The target is a phosphoesterase from Thermotogaceae, with the sequence: MKRFLLISDSHVPVRMASLPDEILNSLKEYDGVIGLGDYVDLDTVILLEKFSKEFYGVHGNMDYPDVKEHLPFSKVLLVEGVTIGMCHGWGAPWDLKDRLLKVFNEKPQVILFGHTHEPEDTVKAGVRFLNPGSLAEGSYAVLELDGGEVRFELKTL

The starting design is an 86-residue minibinder, with the sequence: QLKPKTYVNVLLRFFKKIQKASGNRRKMKVIAFAQLVKEFLELVIRTGDKDAEEMYIGLIEYVFKNLKNPEIRKEIEEELKKELSQ

Predicted complex (target, then binder):
């Protein structure tokens, strides 16, 4: 079993002065942290990298240039037999899932995304789409992967 | 892997934030700062890049010239000693 903290859209330092203590003090309790973009400064990414057991990140629309240089636009993980696509998302919220499906050469079982600031757990075209919401708005999630099973739990600060 | 200029920019931002922080938040930033200093030094050694070496030396000199708080200076020195003693 692997247990990940799943966060997106913290917008540090623009919307939050820094990551909340609840997040920072819990990083080591997870097997890793998955960051879905719009952090937005590199200092925030570095803290996540240095204080997590593992960190997997993609950049978002509002990330500063040094974050975009440091992190990829999209990423694919294979964890506990589950293929996971990561991409922040872009543009208008309508048809976003269709655009996200086109990001990945092979269709992953799960797509993790952000951008809309709306928590989401839906299925489209056989793919499960998971969005933890915006950390700046008090929303995040825990993702658990166990023997091909995916459990997604929304959390509030 | 960060570029030398990016290391300098990030390290200077952490340095400024450390001087305004306290408690666990300062400790976390000091740890991150020291680990980044080690990484930057390793880049300088690995590449032999003379411009990167000059940036590294300048950064370290600037930081120690501008450490005014003895408690913070001690925290940074202890963490750097821990990281660089490898």
């Amino acid at each position: 079993m692997k247990r990940f903290l799943l966060i997106s859209d913290s917008h540090v330092p623009v919307r939050m002065a820094s990551l909340p203590d609840e997040i920072l003090n819990s990083l080591k309790e997870y097997d890793g942290v998955i960051g879905l973009g719009d952090y937005v400064d590199l200092d925030t990414v570095i803290l996540l990298e240095k204080f997590s057991k593992e960190f997997y990140g993609v950049h978002g629309n509002m990330d500063y240039p040094d974050v975009k240089e440091h992190l990829p636009f999209s990423k694919v993980l294979l964890v506990e037999g589950v293929t996971i696509g990561m991409c922040h998302g872009w543009g208008a919220p309508w048809d976003l899932k269709d655009r996200l499906l086109k990001v990945f050469n092979e269709k992953p079982q799960v797509i993790l995304f952000g951008h809309t600031h709306e928590p989401e757990d839906t299925v489209k075209a056989g793919v499960r789409f998971l969005n933890p919401g915006s950390l700046a708005e008090g929303s995040y999630a825990v993702l658990e992967l166990d023997g091909g099973e995916v459990r997604f739990e929304l959390k509030t600060l | 892997q960060l570029k030398p200029k990016t290391y300098v920019n990030v390290l200077l931002r952490f340095f400024k934030k450390i001087q305004k922080a306290s408690g666990n938040r300062r400790k976390m930033k000091v740890i991150a700062f020291a680990q980044l200093v080690k990484e930057f030094l390793e880049l300088v050694i690995r590449t032999g890049d003379k411009d990167a070496e000059e940036m590294y030396i300048g950064l370290i000199e600037y930081v120690f010239k501008n450490l005014k708080n003895p408690e913070i200076r001690k925290e940074i020195e202890e963490e750097l000693k821990k990281e660089l003693s490898q």

The site on the target is largely helical. It presents the hydrophobic side chains L24, L42, I46, L47 and F51, together with the basic K50, the acidic D21, D43, D66 and E69, the polar N25 and H70, and a loop running from S18 to P20. The binder meets this surface with an N-terminal loop and two helices. All structures and binding outcomes described here are computed predictions, and none comes from an experiment. Each design carries one mutation and is compared with the template, the best design up to that point, which is initially the starting sequence.

The first mutation, A32→D in the binder's second helix, is predicted to be very harmful. The alanine lies in slight contact with the target's L47, K50 and F51, and with aspartate the complex can no longer be modelled reliably. A plausible reading is that this mostly nonpolar spot cannot accommodate a larger, charged group.

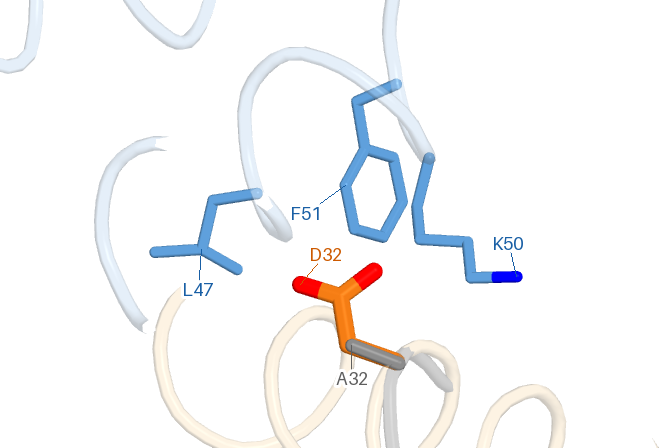
A32→D is overlaid on the earlier design's pose, with the old side chain in gray, the new one in orange, and target L47, K50 and F51 in blue. Here and below, any dashes link polar atoms that lie close in one sampled model; only those that persist from model to model count as bonds in the text.

In the same helix, M28→V is also predicted to do severe harm. Methionine rests against both L24 and F51 of the target, whereas valine reaches only F51, and the binder's R25 loses its hydrogen bond to the backbone of target L19. The short, branched side chain appears unable to span the two hydrophobic residues.

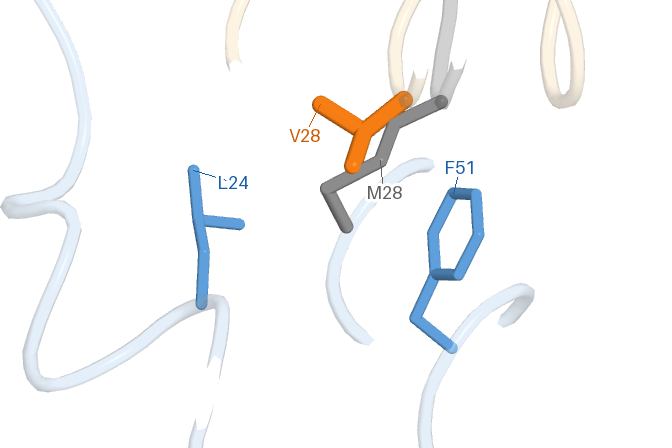
M28→V is shown with target L24 and F51.

R13→A, in the first helix, is predicted to be harmless, though not an improvement. Alanine stays against target D43 but gives up arginine's salt bridges to D43 and D66. Elsewhere, binder K17 and R25 settle against target D43 and D21 respectively, while binder F14 parts from target L47 and R25 loses its backbone bond to target L19. The two salt bridges seem dispensable, perhaps because neighboring contacts compensate.

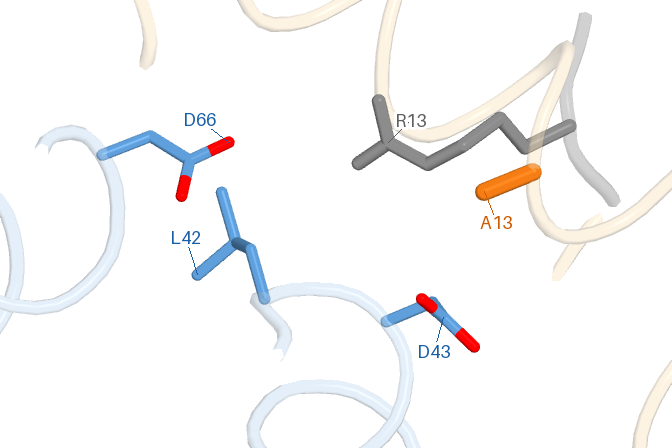
R13→A is shown beside target L42, D43 and D66.

The prediction for V10→Y, one turn earlier, is that it is harmful. Tyrosine keeps valine's contacts with target L42 and I46, and also touches and hydrogen-bonds to D43. The binder's R13, however, loses its hold on D43. Nearby, binder L2 gains target L42, and target E69 trades its salt bridge with binder K3 for hydrogen bonds to the K3 backbone and binder T6. The large ring may disturb more than it contributes.

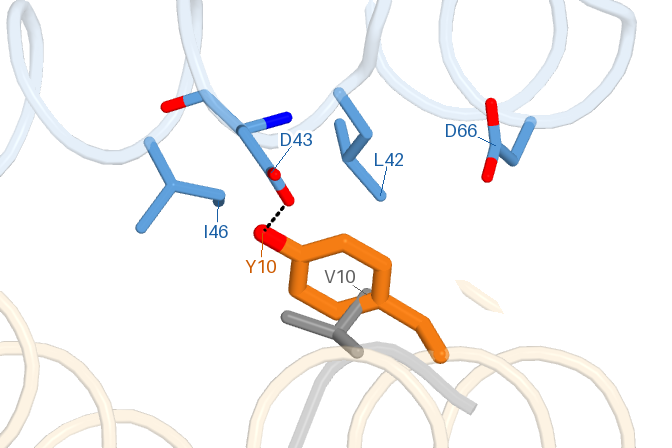
V10→Y appears with target L42, D43, I46 and D66.

L36→D, in the second helix, is predicted to be strongly harmful. Leucine lies against the target's I46 and K50, and aspartate replaces this packing with a salt bridge to K50. Binder K17 and A32 gain packing contacts, while R13 and R25 each give up an interaction. The new charge pair probably cannot repay the loss of nonpolar cover over I46.

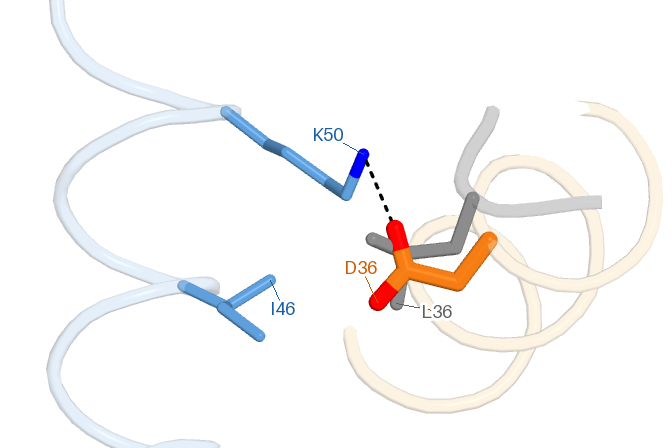
L36→D is shown with target I46 and K50.

At the adjacent position, Q35→E is expected to be harmful. Like glutamine, glutamate lies along target K50, and it adds a salt bridge to it. The contacts alone do not explain the decline, although the cost of stripping water from a carboxylate could contribute.

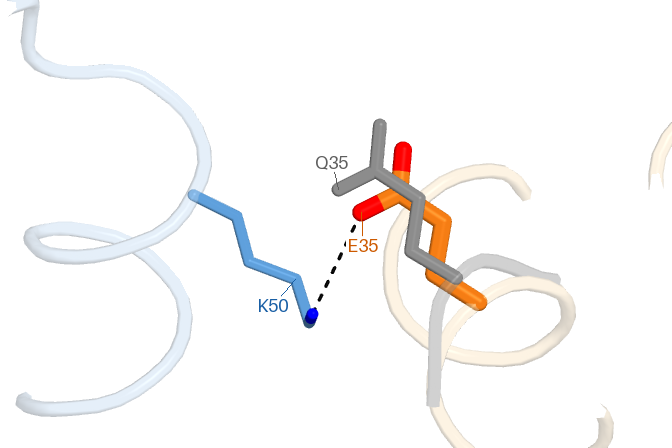
Q35→E is drawn next to target K50.

A turn further along, E39→D is predicted to be neutral. The shorter acid preserves the salt bridge with target K50, although binder V10 loses contact with target I46. Either length of acidic side chain seems to serve.

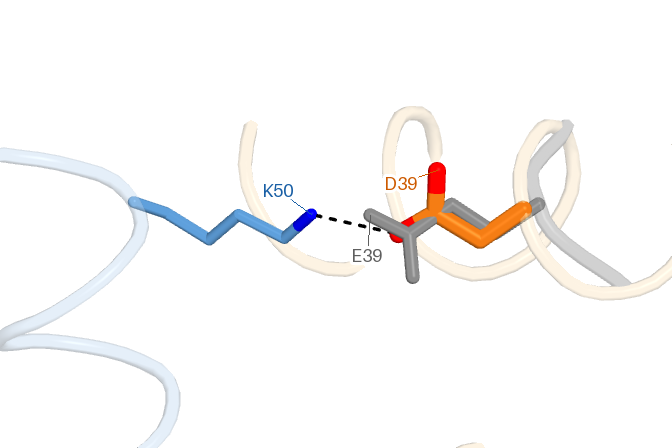
E39→D is shown with target K50.

In the N-terminal loop, K3→R is likewise harmless by prediction, and the template stands. Lysine and arginine both rest against target E69 and pair with its charge, as expected of a conservative exchange.

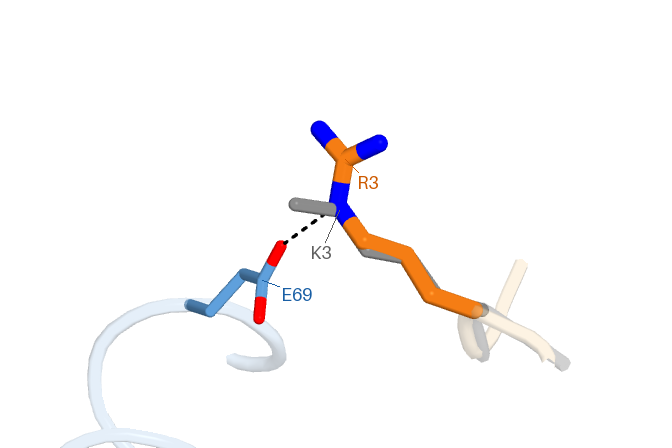
K3→R appears beside target E69.

The design with M28→S carries a mutation predicted to be very harmful. Where methionine bridges the target's L24 and F51, serine leaves the binder without a dependable placement. Together with the valine result, this suggests that the position needs a nonpolar side chain with sufficient reach.

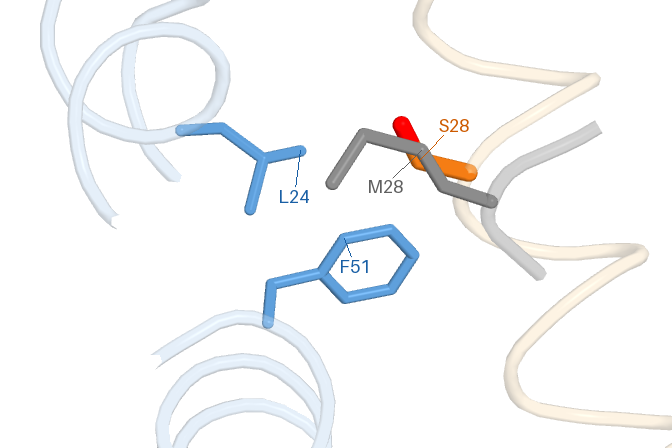
M28→S is drawn with target L24 and F51.

T6→L, in the first helix, is predicted to be harmful. Threonine only grazes target L42, while leucine makes fuller contact with L42 and D66. Placing a nonpolar group against that aspartate may be unfavorable, but the contacts offer no firm explanation.

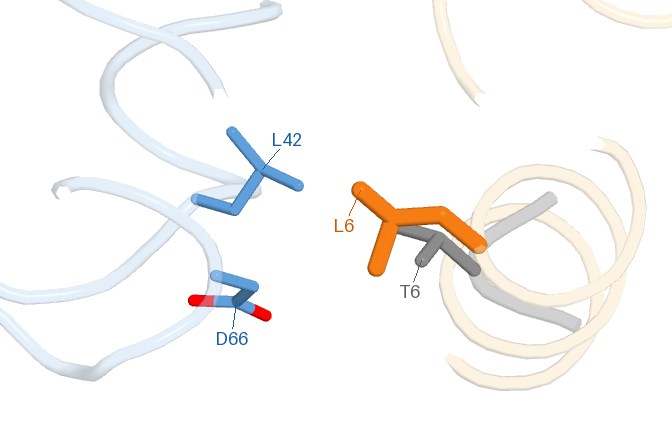
T6→L is shown with target L42 and D66.

F14→Y, further along that helix, is computed to be harmless, without displacing the template. The ring retains its contacts with target D43, I46 and L47, and tyrosine adds a hydrogen bond to the D43 backbone, while the bond between binder N24 and target N25 disappears. The site appears to have room for the hydroxyl without rewarding it.

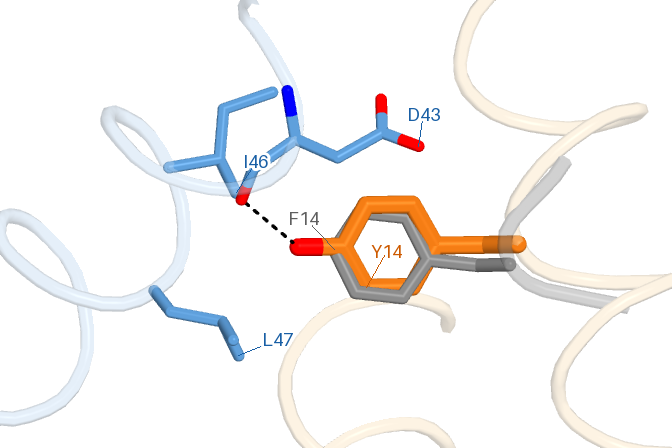
F14→Y is shown among target D43, I46 and L47.

For R13→H, the predicted effect is harmful. Histidine loses the salt bridges to target D43 and D66 and only brushes D43. Since alanine loses the same bridges without penalty, their absence is not a sufficient explanation. The difference may lie in close contact with D43, which arginine and alanine both maintain.

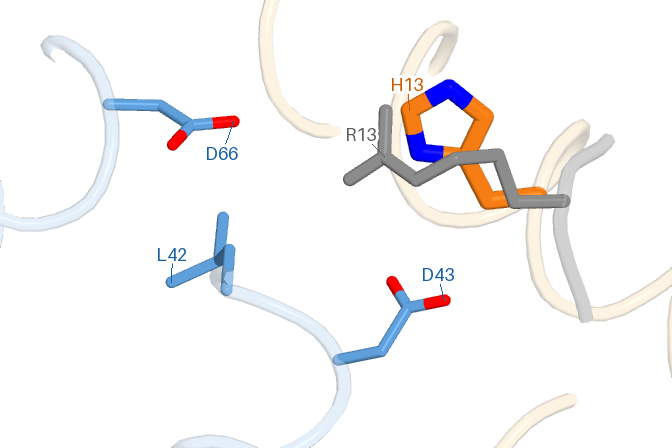
R13→H appears with target L42, D43 and D66.

Q35→M is predicted to be helpful, and this design becomes the template. Methionine lies against target K50 as glutamine does; meanwhile binder L36 withdraws from K50 and binder L2 gains contact with target L42. Given the poorer result with glutamate, position 35 may be better suited to meeting the lysine's hydrocarbon stem than its charged tip.

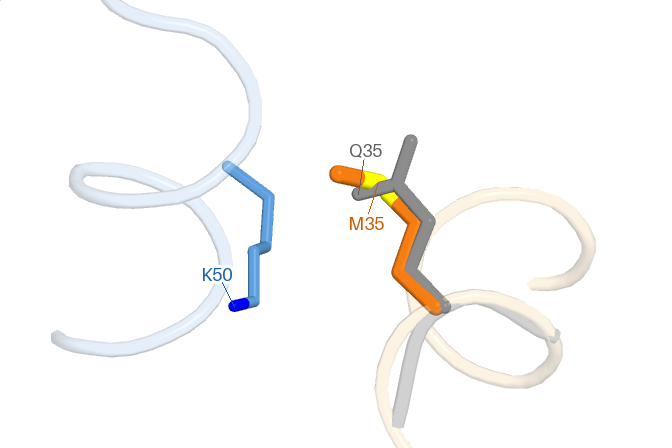
Q35→M is shown alongside target K50.

On the template containing M35, K3→R is predicted to make no appreciable difference and is not retained. Both basic residues again touch target E69 and form a salt bridge with it.

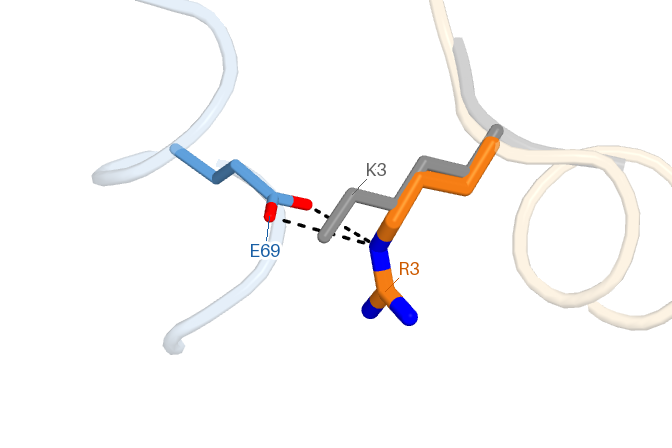
K3→R is drawn with target E69.

T6→A is predicted to be severely harmful. Threonine makes only glancing contact with target L42 and D66 in this template, and alanine makes no persistent contact at all. So small a loss does not account for so large an effect. As leucine is also unfavorable, threonine may have a local structural role near the start of the helix.

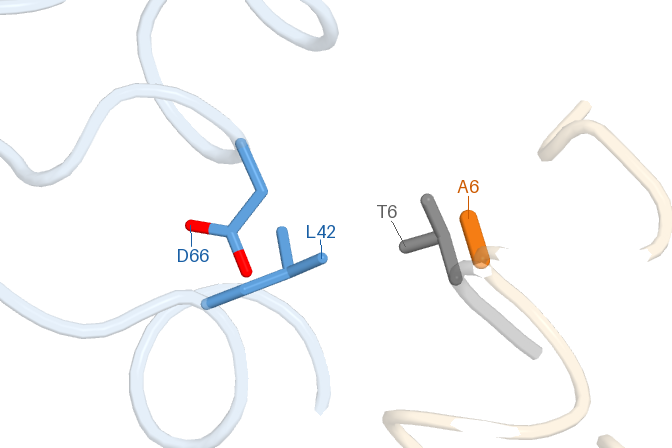
T6→A is shown near target L42 and D66.

With F14→L, the predicted harm is also large. Phenylalanine covers target D43, I46 and L47, but leucine keeps only D43, and binder R25 loses its bond to the backbone of target L19. Because tyrosine is tolerated, the breadth of an aromatic ring seems to matter more than hydrophobicity alone.

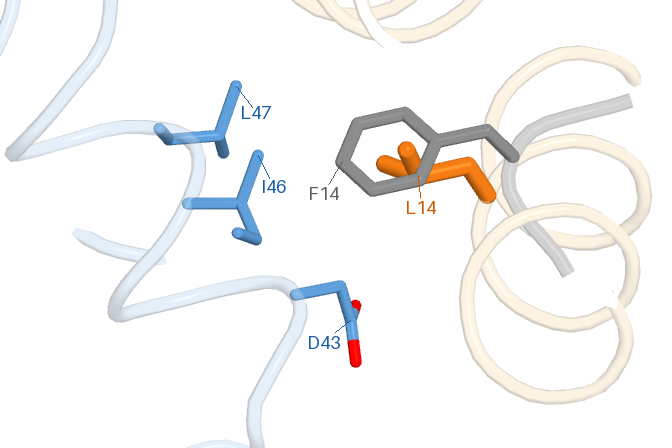
F14→L appears with target D43, I46 and L47.

A32→M is expected to be very harmful. Alanine sits lightly against target L47 and F51, and with methionine no trustworthy binding arrangement emerges. The failure of both a charged and a nonpolar replacement points to a lack of space.

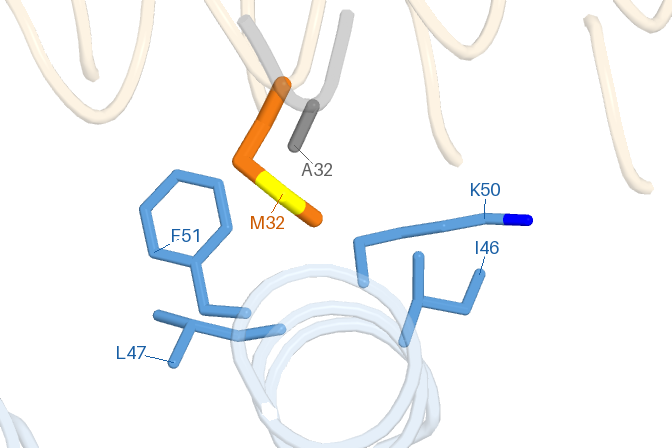
A32→M is shown with target I46, L47, K50 and F51.

K29→Y, in the second helix, is predicted to be helpful and is carried forward. Lysine has no lasting contact with the target, whereas tyrosine rests on target L47. The ring probably extends the hydrophobic interface around a residue that binder F14 already touches.

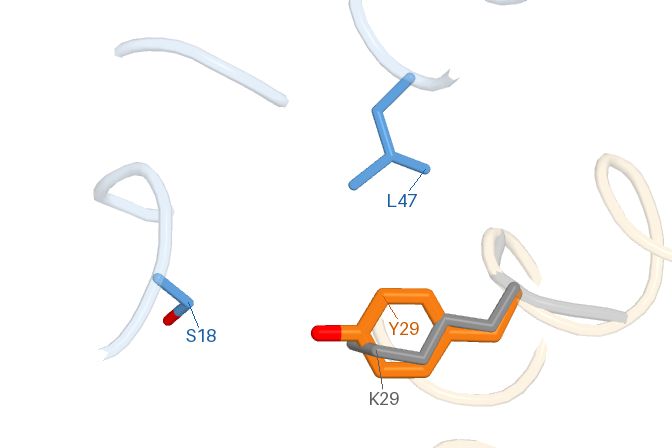
K29→Y is drawn with target S18 and L47.

The best design overall combines Q35→M and K29→Y. Its interface is modelled with confidence, and it is predicted to be a large improvement on the starting design. Its sequence is: QLKPKTYVNVLLRFFKKIQKASGNRRKMYVIAFAMLVKEFLELVIRTGDKDAEEMYIGLIEYVFKNLKNPEIRKEIEEELKKELSQ

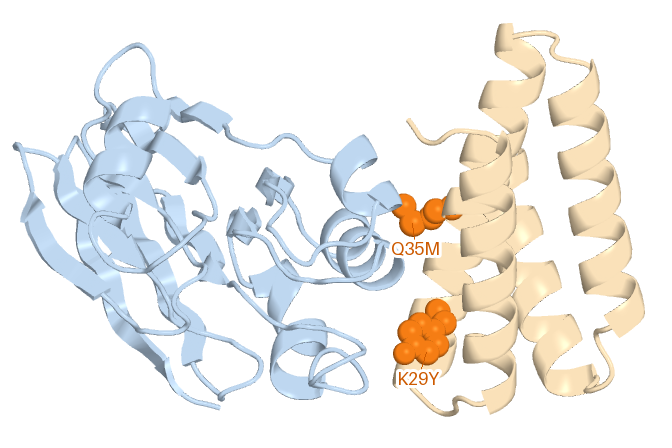
The final complex is shown with the target in pale blue, the binder in pale orange, and the mutated side chains Y29 and M35 as orange spheres.

The predictions favor a binder that covers this target's hydrophobic residues with closely fitted side chains. On the binder, that means an aromatic ring at position 14 over target I46 and L47, a long nonpolar residue at 28 spanning target L24 and F51, and leucine at 36 against target I46. Tyrosine at 29 adds cover for target L47, and methionine at 35 suits target K50 better than glutamine or glutamate does. Among the residues compared, the binder is best served by alanine at 32, valine at 10 and threonine at 6.

The binder's existing charge pairs are more forgiving where tested: position 3 accepts lysine or arginine, 39 accepts either acid, and 13 accepts alanine, though not histidine. The predictions disfavor added bulk at 10 or 32, shorter side chains at 28, loss of the ring at 14, and acids at 32, 35 or 36, even where the acid gains a salt bridge with the target's K50.